User: The target is a CARDB domain-containing protein from Thermaceae: MRILHVCTGVMLMATSGLALQSPYHLKVLSWSCQLSPRDAWVRGTVRNIGDRPLQDVRASARVLGRGLRVATNSAPIRARILRPGETASFSVRVPTYFDSKRRCELGFRNPALIQIASLIPDPR

The starting design is a 68-residue minibinder: QEEAEFIFGNLGALNMLLGNDEAFRQMLSYPKQRKQAELILRFLKNSDDEELRRLYRRFVRKERRILR

A model of the two together, with the target as the first chain:
Amino acid sequence: MRILHVCTGVMLMATSGLALQSPYHLKVLSWSCQLSPRDAWVRGTVRNIGDRPLQDVRASARVLGRGLRVATNSAPIRARILRPGETASFSVRVPTYFDSKRRCELGFRNPALIQIASLIPDPR
Amino acid sequence: QEEAEFIFGNLGALNMLLGNDEAFRQMLSYPKQRKQAELILRFLKNSDDEELRRLYRRFVRKERRILR
């Protein structure tokens, strides 16, 4: 059952990767989240710390509010190809529909919609 | 928080299912997997992220085709 294994593989990657030296591919050097009444702006820079070029990476941002309220958006990083050691900026606007914004979260994914293992510090 | 991690952690798996009719039918035959897909679809449908709305539309289109 290849598809069930792939779905399980995504969950297993999240758990198995933590058991050994996880192969993080991206490291965020710095980022910030500017909250306003109608949206949030998530901006920063990211470096490829892996050994392979990454193509068409998207930065994904979430804004968490009180209760279970979540708003999300994504945008390409400012490099079509991010080679090992290279850095690129990103800027993601997240429209929101709620006033009780509590925090922002950041992640990265590839064109296959798979999350890219990333080292993400606290925002400035 | 737990919901968001589940949704974003399974977007790739959902995308792969859309490329495989047999796997898609099989996913629909398992109640737990159907419920998980329903959770993801709710977020996709109403997302401001155009990429996620596109994924939602592809899922619905395939579901109609597979279920007649």
């Amino acid at each position: 059952m290849r598809i069930l294994h792939v779905c399980t593989g995504v969950m297993l990657m999240a758990t198995s990767g933590l058991a050994l030296q996880s192969p993080y591919h991206l490291k965020v050097l710095s980022w910030s989240c500017q909250l306003s009444p109608r949206d949030a702006w998530v901006r920063g820079t990211v470096r490829n710390i892996g050994d392979r070029p990454l193509q068409d990476v998207r930065a994904s941002a979430r804004v968490l509010g009180r209760g279970l309220r979540v708003a999300t958006n994504s945008a390409p990083i400012r490099a079509r190809i991010l080679r090992p050691g290279e850095t690129a900026s990103f800027s993601v606007r997240v429209p929101t529909y709620f006033d009780s914004k509590r925090r922002c979260e950041l992640g990265f994914r590839n064109p296959a919609l798979i999350q890219i293992a990333s080292l993400i510090p606290d925002p400035r | 928080q737990e919901e968001a991690e589940f949704i974003f952690g399974n977007l790739g798996a959902l995308n792969m299912l859309l490329g495989n009719d047999e796997a898609f039918r099989q996913m629909l035959s398992y109640p737990k997997q159907r419920k998980q897909a329903e959770l993801i679809l709710r977020f996709l449908k109403n997302s401001d992220d155009e990429e996620l709305r596109r994924l939602y539309r592809r899922f619905v289109r395939k579901e109609r085709r597979i279920l007649r």

Where do they meet?

Expert: All structures and outcomes here are computed predictions, untested in the laboratory. The binder lies across the target's strands and a loop. In binder helix 1, F8 rests against target R62 and T72, while G12 and N15 hydrogen-bond to the loop backbone at target L113 and A112, respectively. Binder D49 and E51 form salt bridges with target R109, and E51 also pairs with target R58.

User: With that as the parent sequence, what does D48→A do?

Expert: It is predicted to impair binding severely. Binder D48 sits in a loop against target P95, and with alanine there the binder cannot be placed reliably. That contact alone does not explain so large a loss.

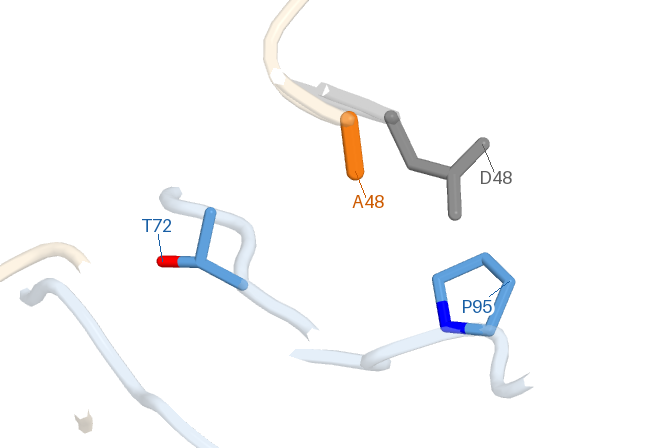
D48→A is overlaid on the parent's pose near target T72 and P95, with the old side chain gray, the new one orange and target residues blue. Here and below, any dashes link polar atoms that lie close in one sampled model; the discussion ignores those that don't recur across predictions.

User: What about A23→L?

Expert: The calculation strongly disfavors it. Binder A23, in helix 2, has no consistent contact with the target, yet the candidate has no dependable binding position. The contacts leave this unexplained.

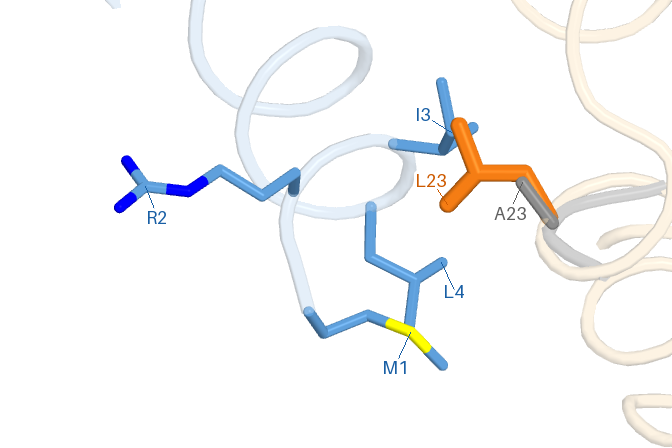
A23→L is shown on the parent's pose beside target M1, R2, I3 and L4.

User: How does G12→F fare?

Expert: Predicted binding is greatly impaired. Binder G12 makes a backbone-to-backbone hydrogen bond with target L113, and the mutation leaves the complex uncertain. Glycine lets backbones approach closely, so there is probably no room for a ring.

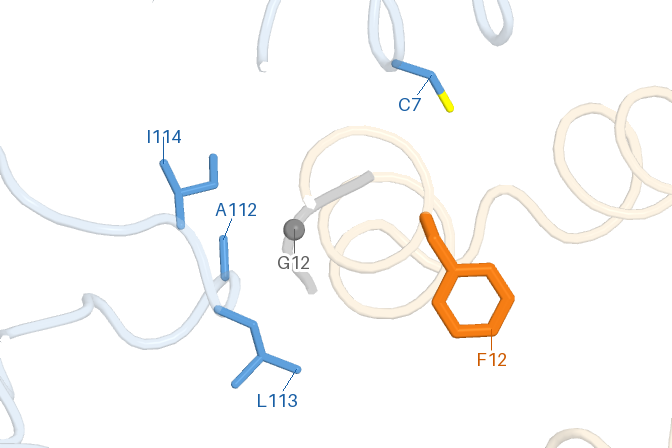
G12→F is laid onto the parent's pose near target C7, A112, L113 and I114.

User: And N10→L?

Expert: This candidate is heavily disfavored by the calculation. Binder N10, in helix 1, only grazes target C7 and V10, and leucine yields no reliable arrangement. Nonpolar neighbors might seem to suit leucine, so these faint contacts offer little explanation.

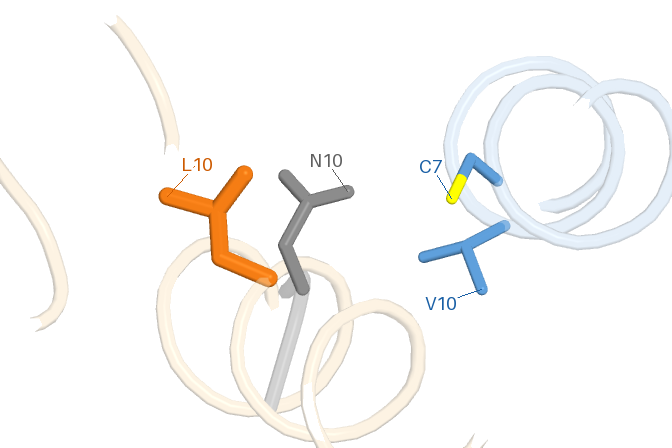
N10→L appears on the parent's pose with target C7 and V10.

User: What happens with F8→V?

Expert: It is predicted to impair binding sharply. The ring of binder F8 lies against target R62 and T72, whereas the valine candidate has no clear placement. A short, branched side chain probably cannot cover the same surface, and valine also suits helices less well.

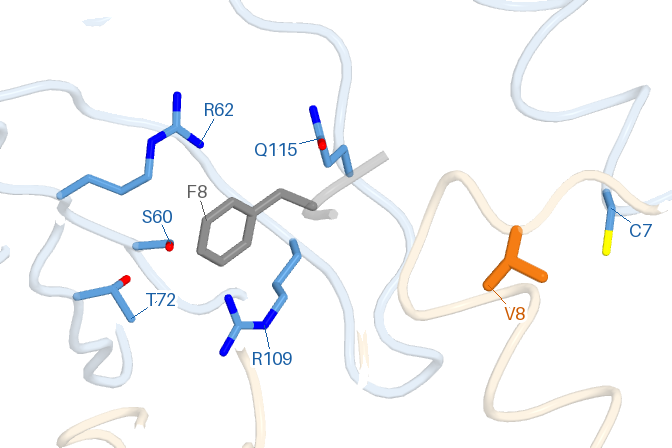
F8→V is overlaid on the parent's pose among target S60, R62, T72 and R109.

User: What is the result for L52→Y?

Expert: The calculation disfavors it by a wide margin. Binder L52, in helix 4, lightly brushes target T72 and R109, and tyrosine leaves the binding geometry unsettled. Its larger, polar-tipped ring may crowd the interface or the binder's own helices.

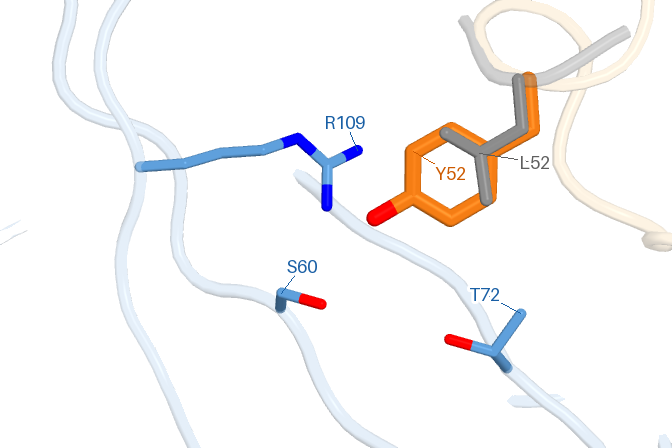
L52→Y is set on the parent's pose near target S60, T72 and R109.

User: How about A4→L?

Expert: This mutation is predicted to improve binding greatly. Binder A4, in helix 1, hardly reaches target R62, while leucine settles against target V70. The longer aliphatic side chain plausibly supplies a hydrophobic contact that alanine is too short to make.

The binder also shifts: its E5 gains a salt bridge with target R62, its D48 meets target Y97, and its E51 nestles against target R58. The benefit may therefore be spread across the interface. This candidate becomes the parent sequence.

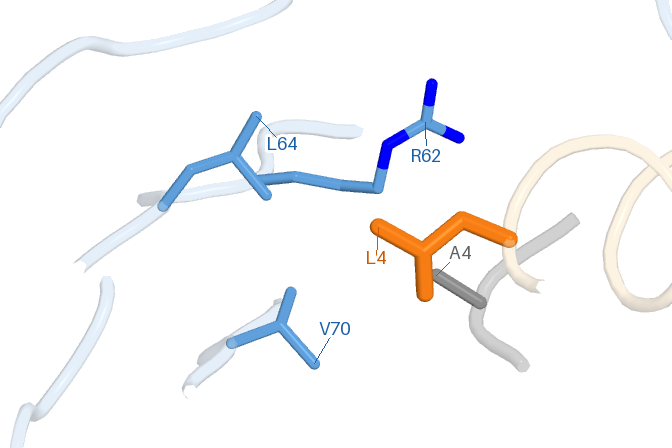
A4→L is shown with target R62, L64 and V70.

User: What does D48→A do in this parent?

Expert: It is strongly disfavored by the calculation. Binder D48 now touches both P95 and Y97 of the target, and the alanine candidate cannot be positioned with confidence. This particular arrangement may depend on those loop contacts, so the parent keeps D48.

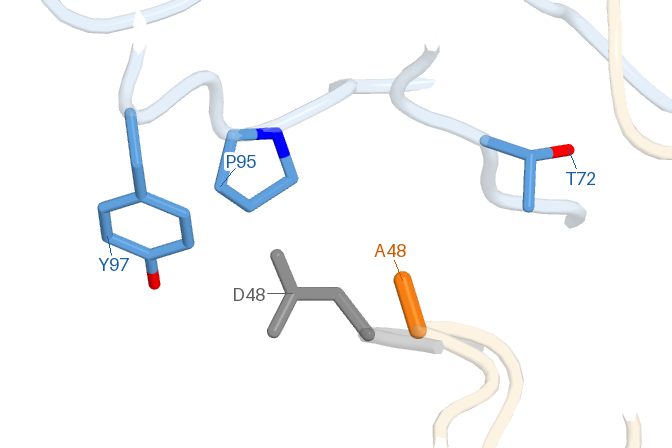
D48→A is laid onto the parent's pose beside target T72, P95 and Y97.

User: And L4→H?

Expert: Binding is predicted to be badly impaired. Binder L4 leans on target V70, but histidine gives no trustworthy complex. A polar ring is probably a poor partner for valine's methyl groups.

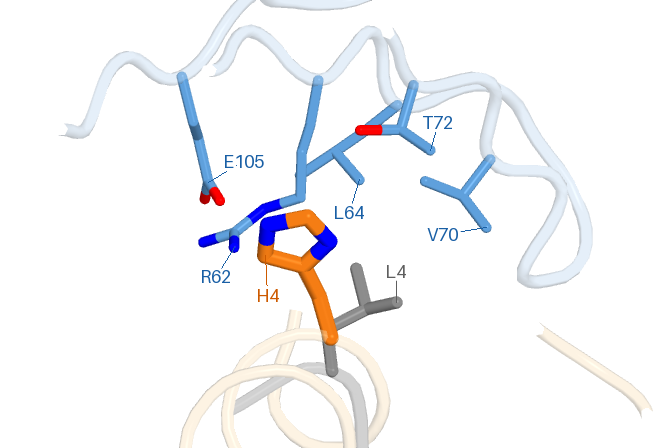
L4→H appears on the parent's pose near target R62, L64, V70 and T72.

User: What comes of G9→M?

Expert: The calculation heavily disfavors it. Binder G9, in helix 1, just skims target Q115, and with methionine the placement becomes doubtful. A long side chain here may keep the helix from approaching the target loop.

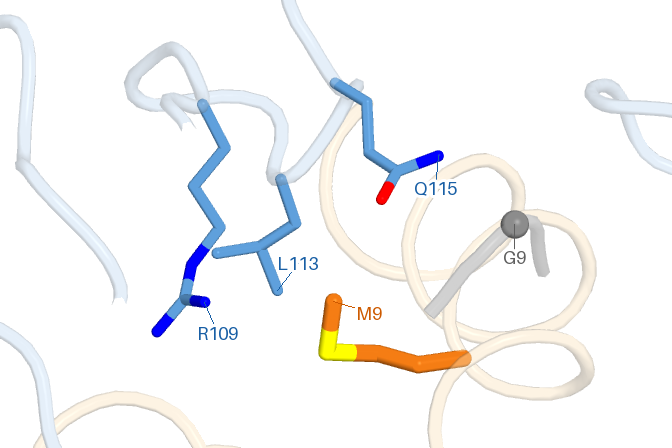
G9→M is overlaid on the parent's pose with target R109, L113 and Q115.

User: How does N15→E compare with the parent?

Expert: It is predicted to impair binding substantially. Binder N15 hydrogen-bonds to the backbone of target A112 and lies against target L113, while the candidate has no reliable fit. Asparagine can donate a hydrogen bond to a backbone carbonyl and charged glutamate cannot, which may explain the loss.

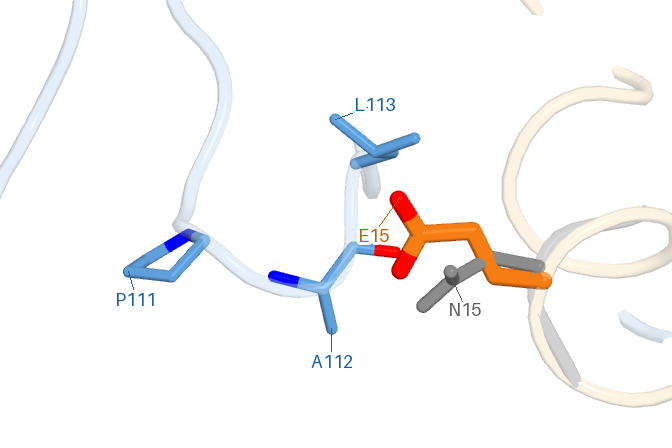
N15→E is set on the parent's pose beside target P111, A112 and L113.

User: What about S47→R?

Expert: This mutation is sharply disfavored by the calculation. Binder S47 is a loop residue in marginal contact with target T72, and arginine leaves the complex poorly defined. The loop may need a small polar residue here.

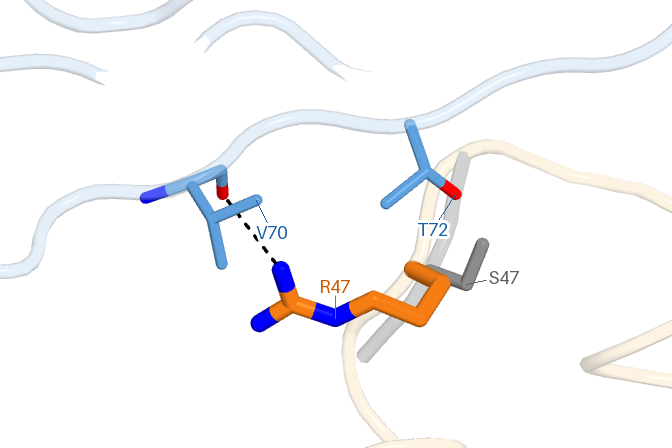
S47→R is shown near target V70 and T72.

User: What does Y30→S do?

Expert: It is predicted to improve binding. Neither tyrosine nor serine at this binder loop position makes a lasting target contact, so direct contacts do not account for the gain. The binder shifts on the target, suggesting an indirect effect. The parent sequence now carries A4→L/Y30→S.

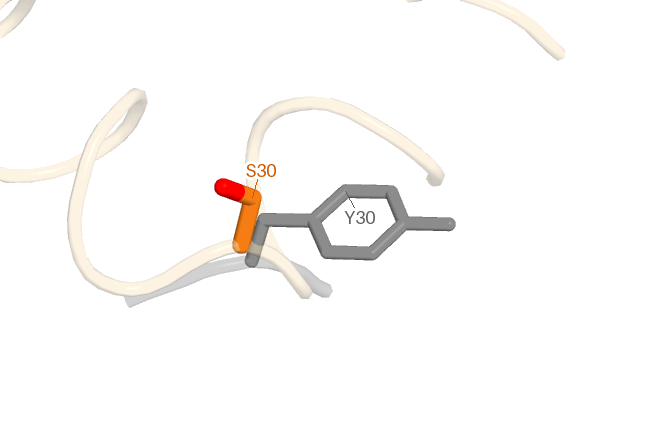
Y30→S is shown with no target residue near enough to draw.

User: And S47→A?

Expert: The calculation strongly disfavors this candidate. Binder S47 still only brushes target T72, yet alanine gives no dependable placement. Since both alanine and arginine fare poorly, bulk alone is an unlikely cause, and serine's hydroxyl may help shape the loop.

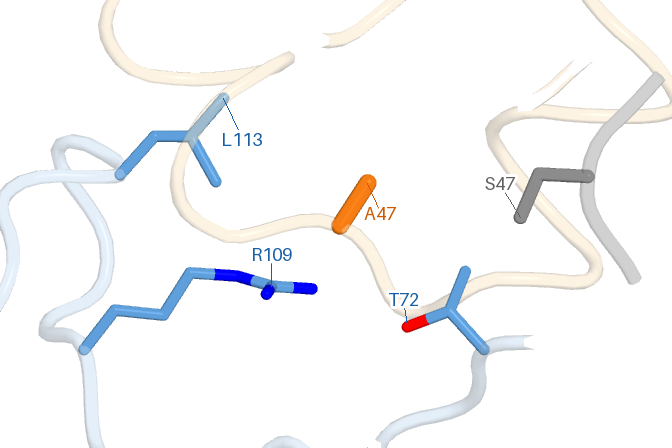
S47→A is laid onto the parent's pose near target T72, R109 and L113.

User: How does L11→M fare?

Expert: Predicted binding is severely impaired. Binder L11, in helix 1, makes glancing contact with target R109 and L113, and the methionine candidate's position is uncertain. Both residues are hydrophobic, so leucine's branched shape may be what matters.

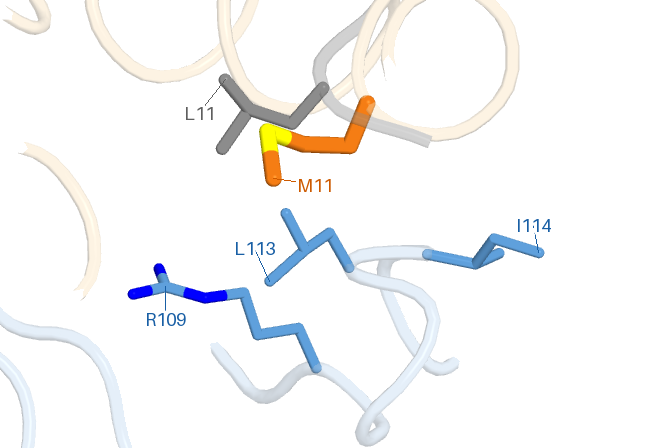
L11→M appears on the parent's pose with target R109, L113 and I114.

User: What about L11→R?

Expert: It too is heavily disfavored by the calculation. Leucine's light contacts give way to an unresolved complex. Arginine could be repelled by target R109, but the methionine result suggests that losing leucine's fit is costly even without adding a charge.

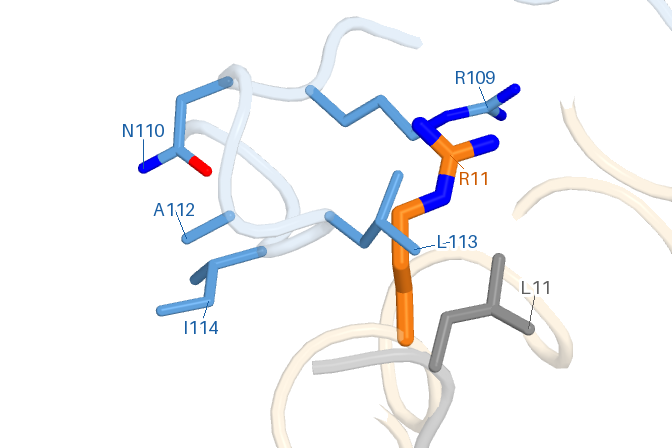
L11→R is overlaid on the parent's pose among target R109, N110, A112 and L113.

User: What happens with L4→F?

Expert: It is predicted to impair binding greatly. In this parent, binder L4 rests against target R62 and V70, while phenylalanine keeps only the V70 contact. Taken with alanine and histidine, this suggests that the site prefers a medium-sized aliphatic side chain to a methyl group or a flat ring.

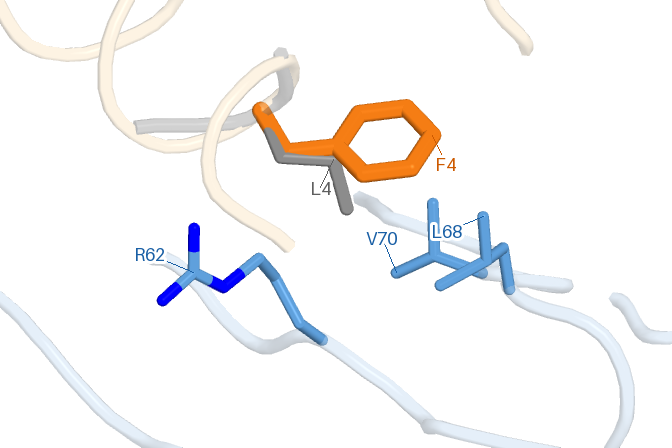
L4→F is shown near target R62, L68 and V70, with the parent laid onto the candidate's pose.

User: What does D48→A do alongside A4→L/Y30→S?

Expert: Here the calculation favors it, and it joins the parent sequence. Binder A48 lies against target P95, as aspartate does, and the binder shifts. That retained contact does not explain the gain. The same mutation is strongly disfavored with A4→L alone, so its effect depends on Y30→S, perhaps through a change in how the loop meets the target.

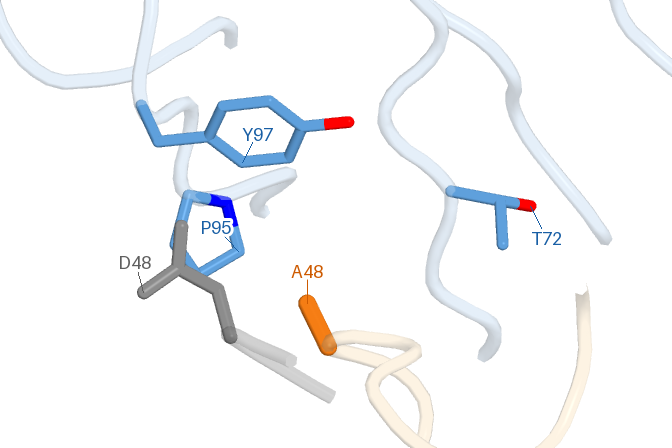
D48→A is shown with target T72, P95 and Y97.

User: Which candidate is best overall?

Expert: The one carrying A4→L/Y30→S/D48→A, which has a confidently modelled interface and is predicted to bind far better than the start.

Its sequence is: QEELEFIFGNLGALNMLLGNDEAFRQMLSSPKQRKQAELILRFLKNSADEELRRLYRRFVRKERRILR

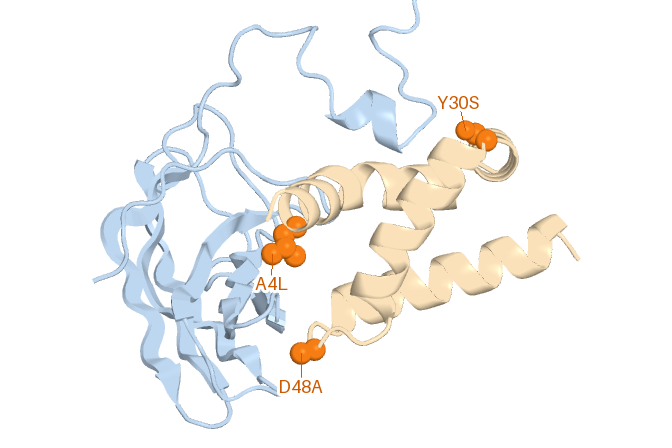
The whole final complex shows the target in pale blue and the binder in pale orange, with the side chains of A4→L/Y30→S/D48→A as orange spheres.

User: What does this target want from a binder?

Expert: The predictions favor hydrophobic cover for the target's strands: binder L4 on target V70, an aromatic F8 on target R62 and T72, and binder F43 on target V70 and T72. At the target's A112 and L113, they favor hydrogen bonds to the backbone, made by glycine at binder position 12 and asparagine at 15. Binder L55 adds nonpolar contact with target L113.

Acidic binder residues meet the target's arginines, with E5 at R62, D49 at R109, and E51 at R58 and R109, although E5 also lies near the like charge of target E105. Binder D49 hydrogen-bonds to target S74 as well. The roles of these acids, F43 and L55 rest on the modelled structure alone, since no candidate changes them.

Within the binder, the predictions disfavor bulk at G9 or G12, rings at position 4, valine at 8 and glutamate at 15. They also disfavor the replacements tried at N10, L11, A23, S47 and L52, so scant target contact does not make a position free to change. Serine is favored at 30, and alanine at 48 only in the candidate that already has it, so each mutation needs judging in the sequence that will carry it.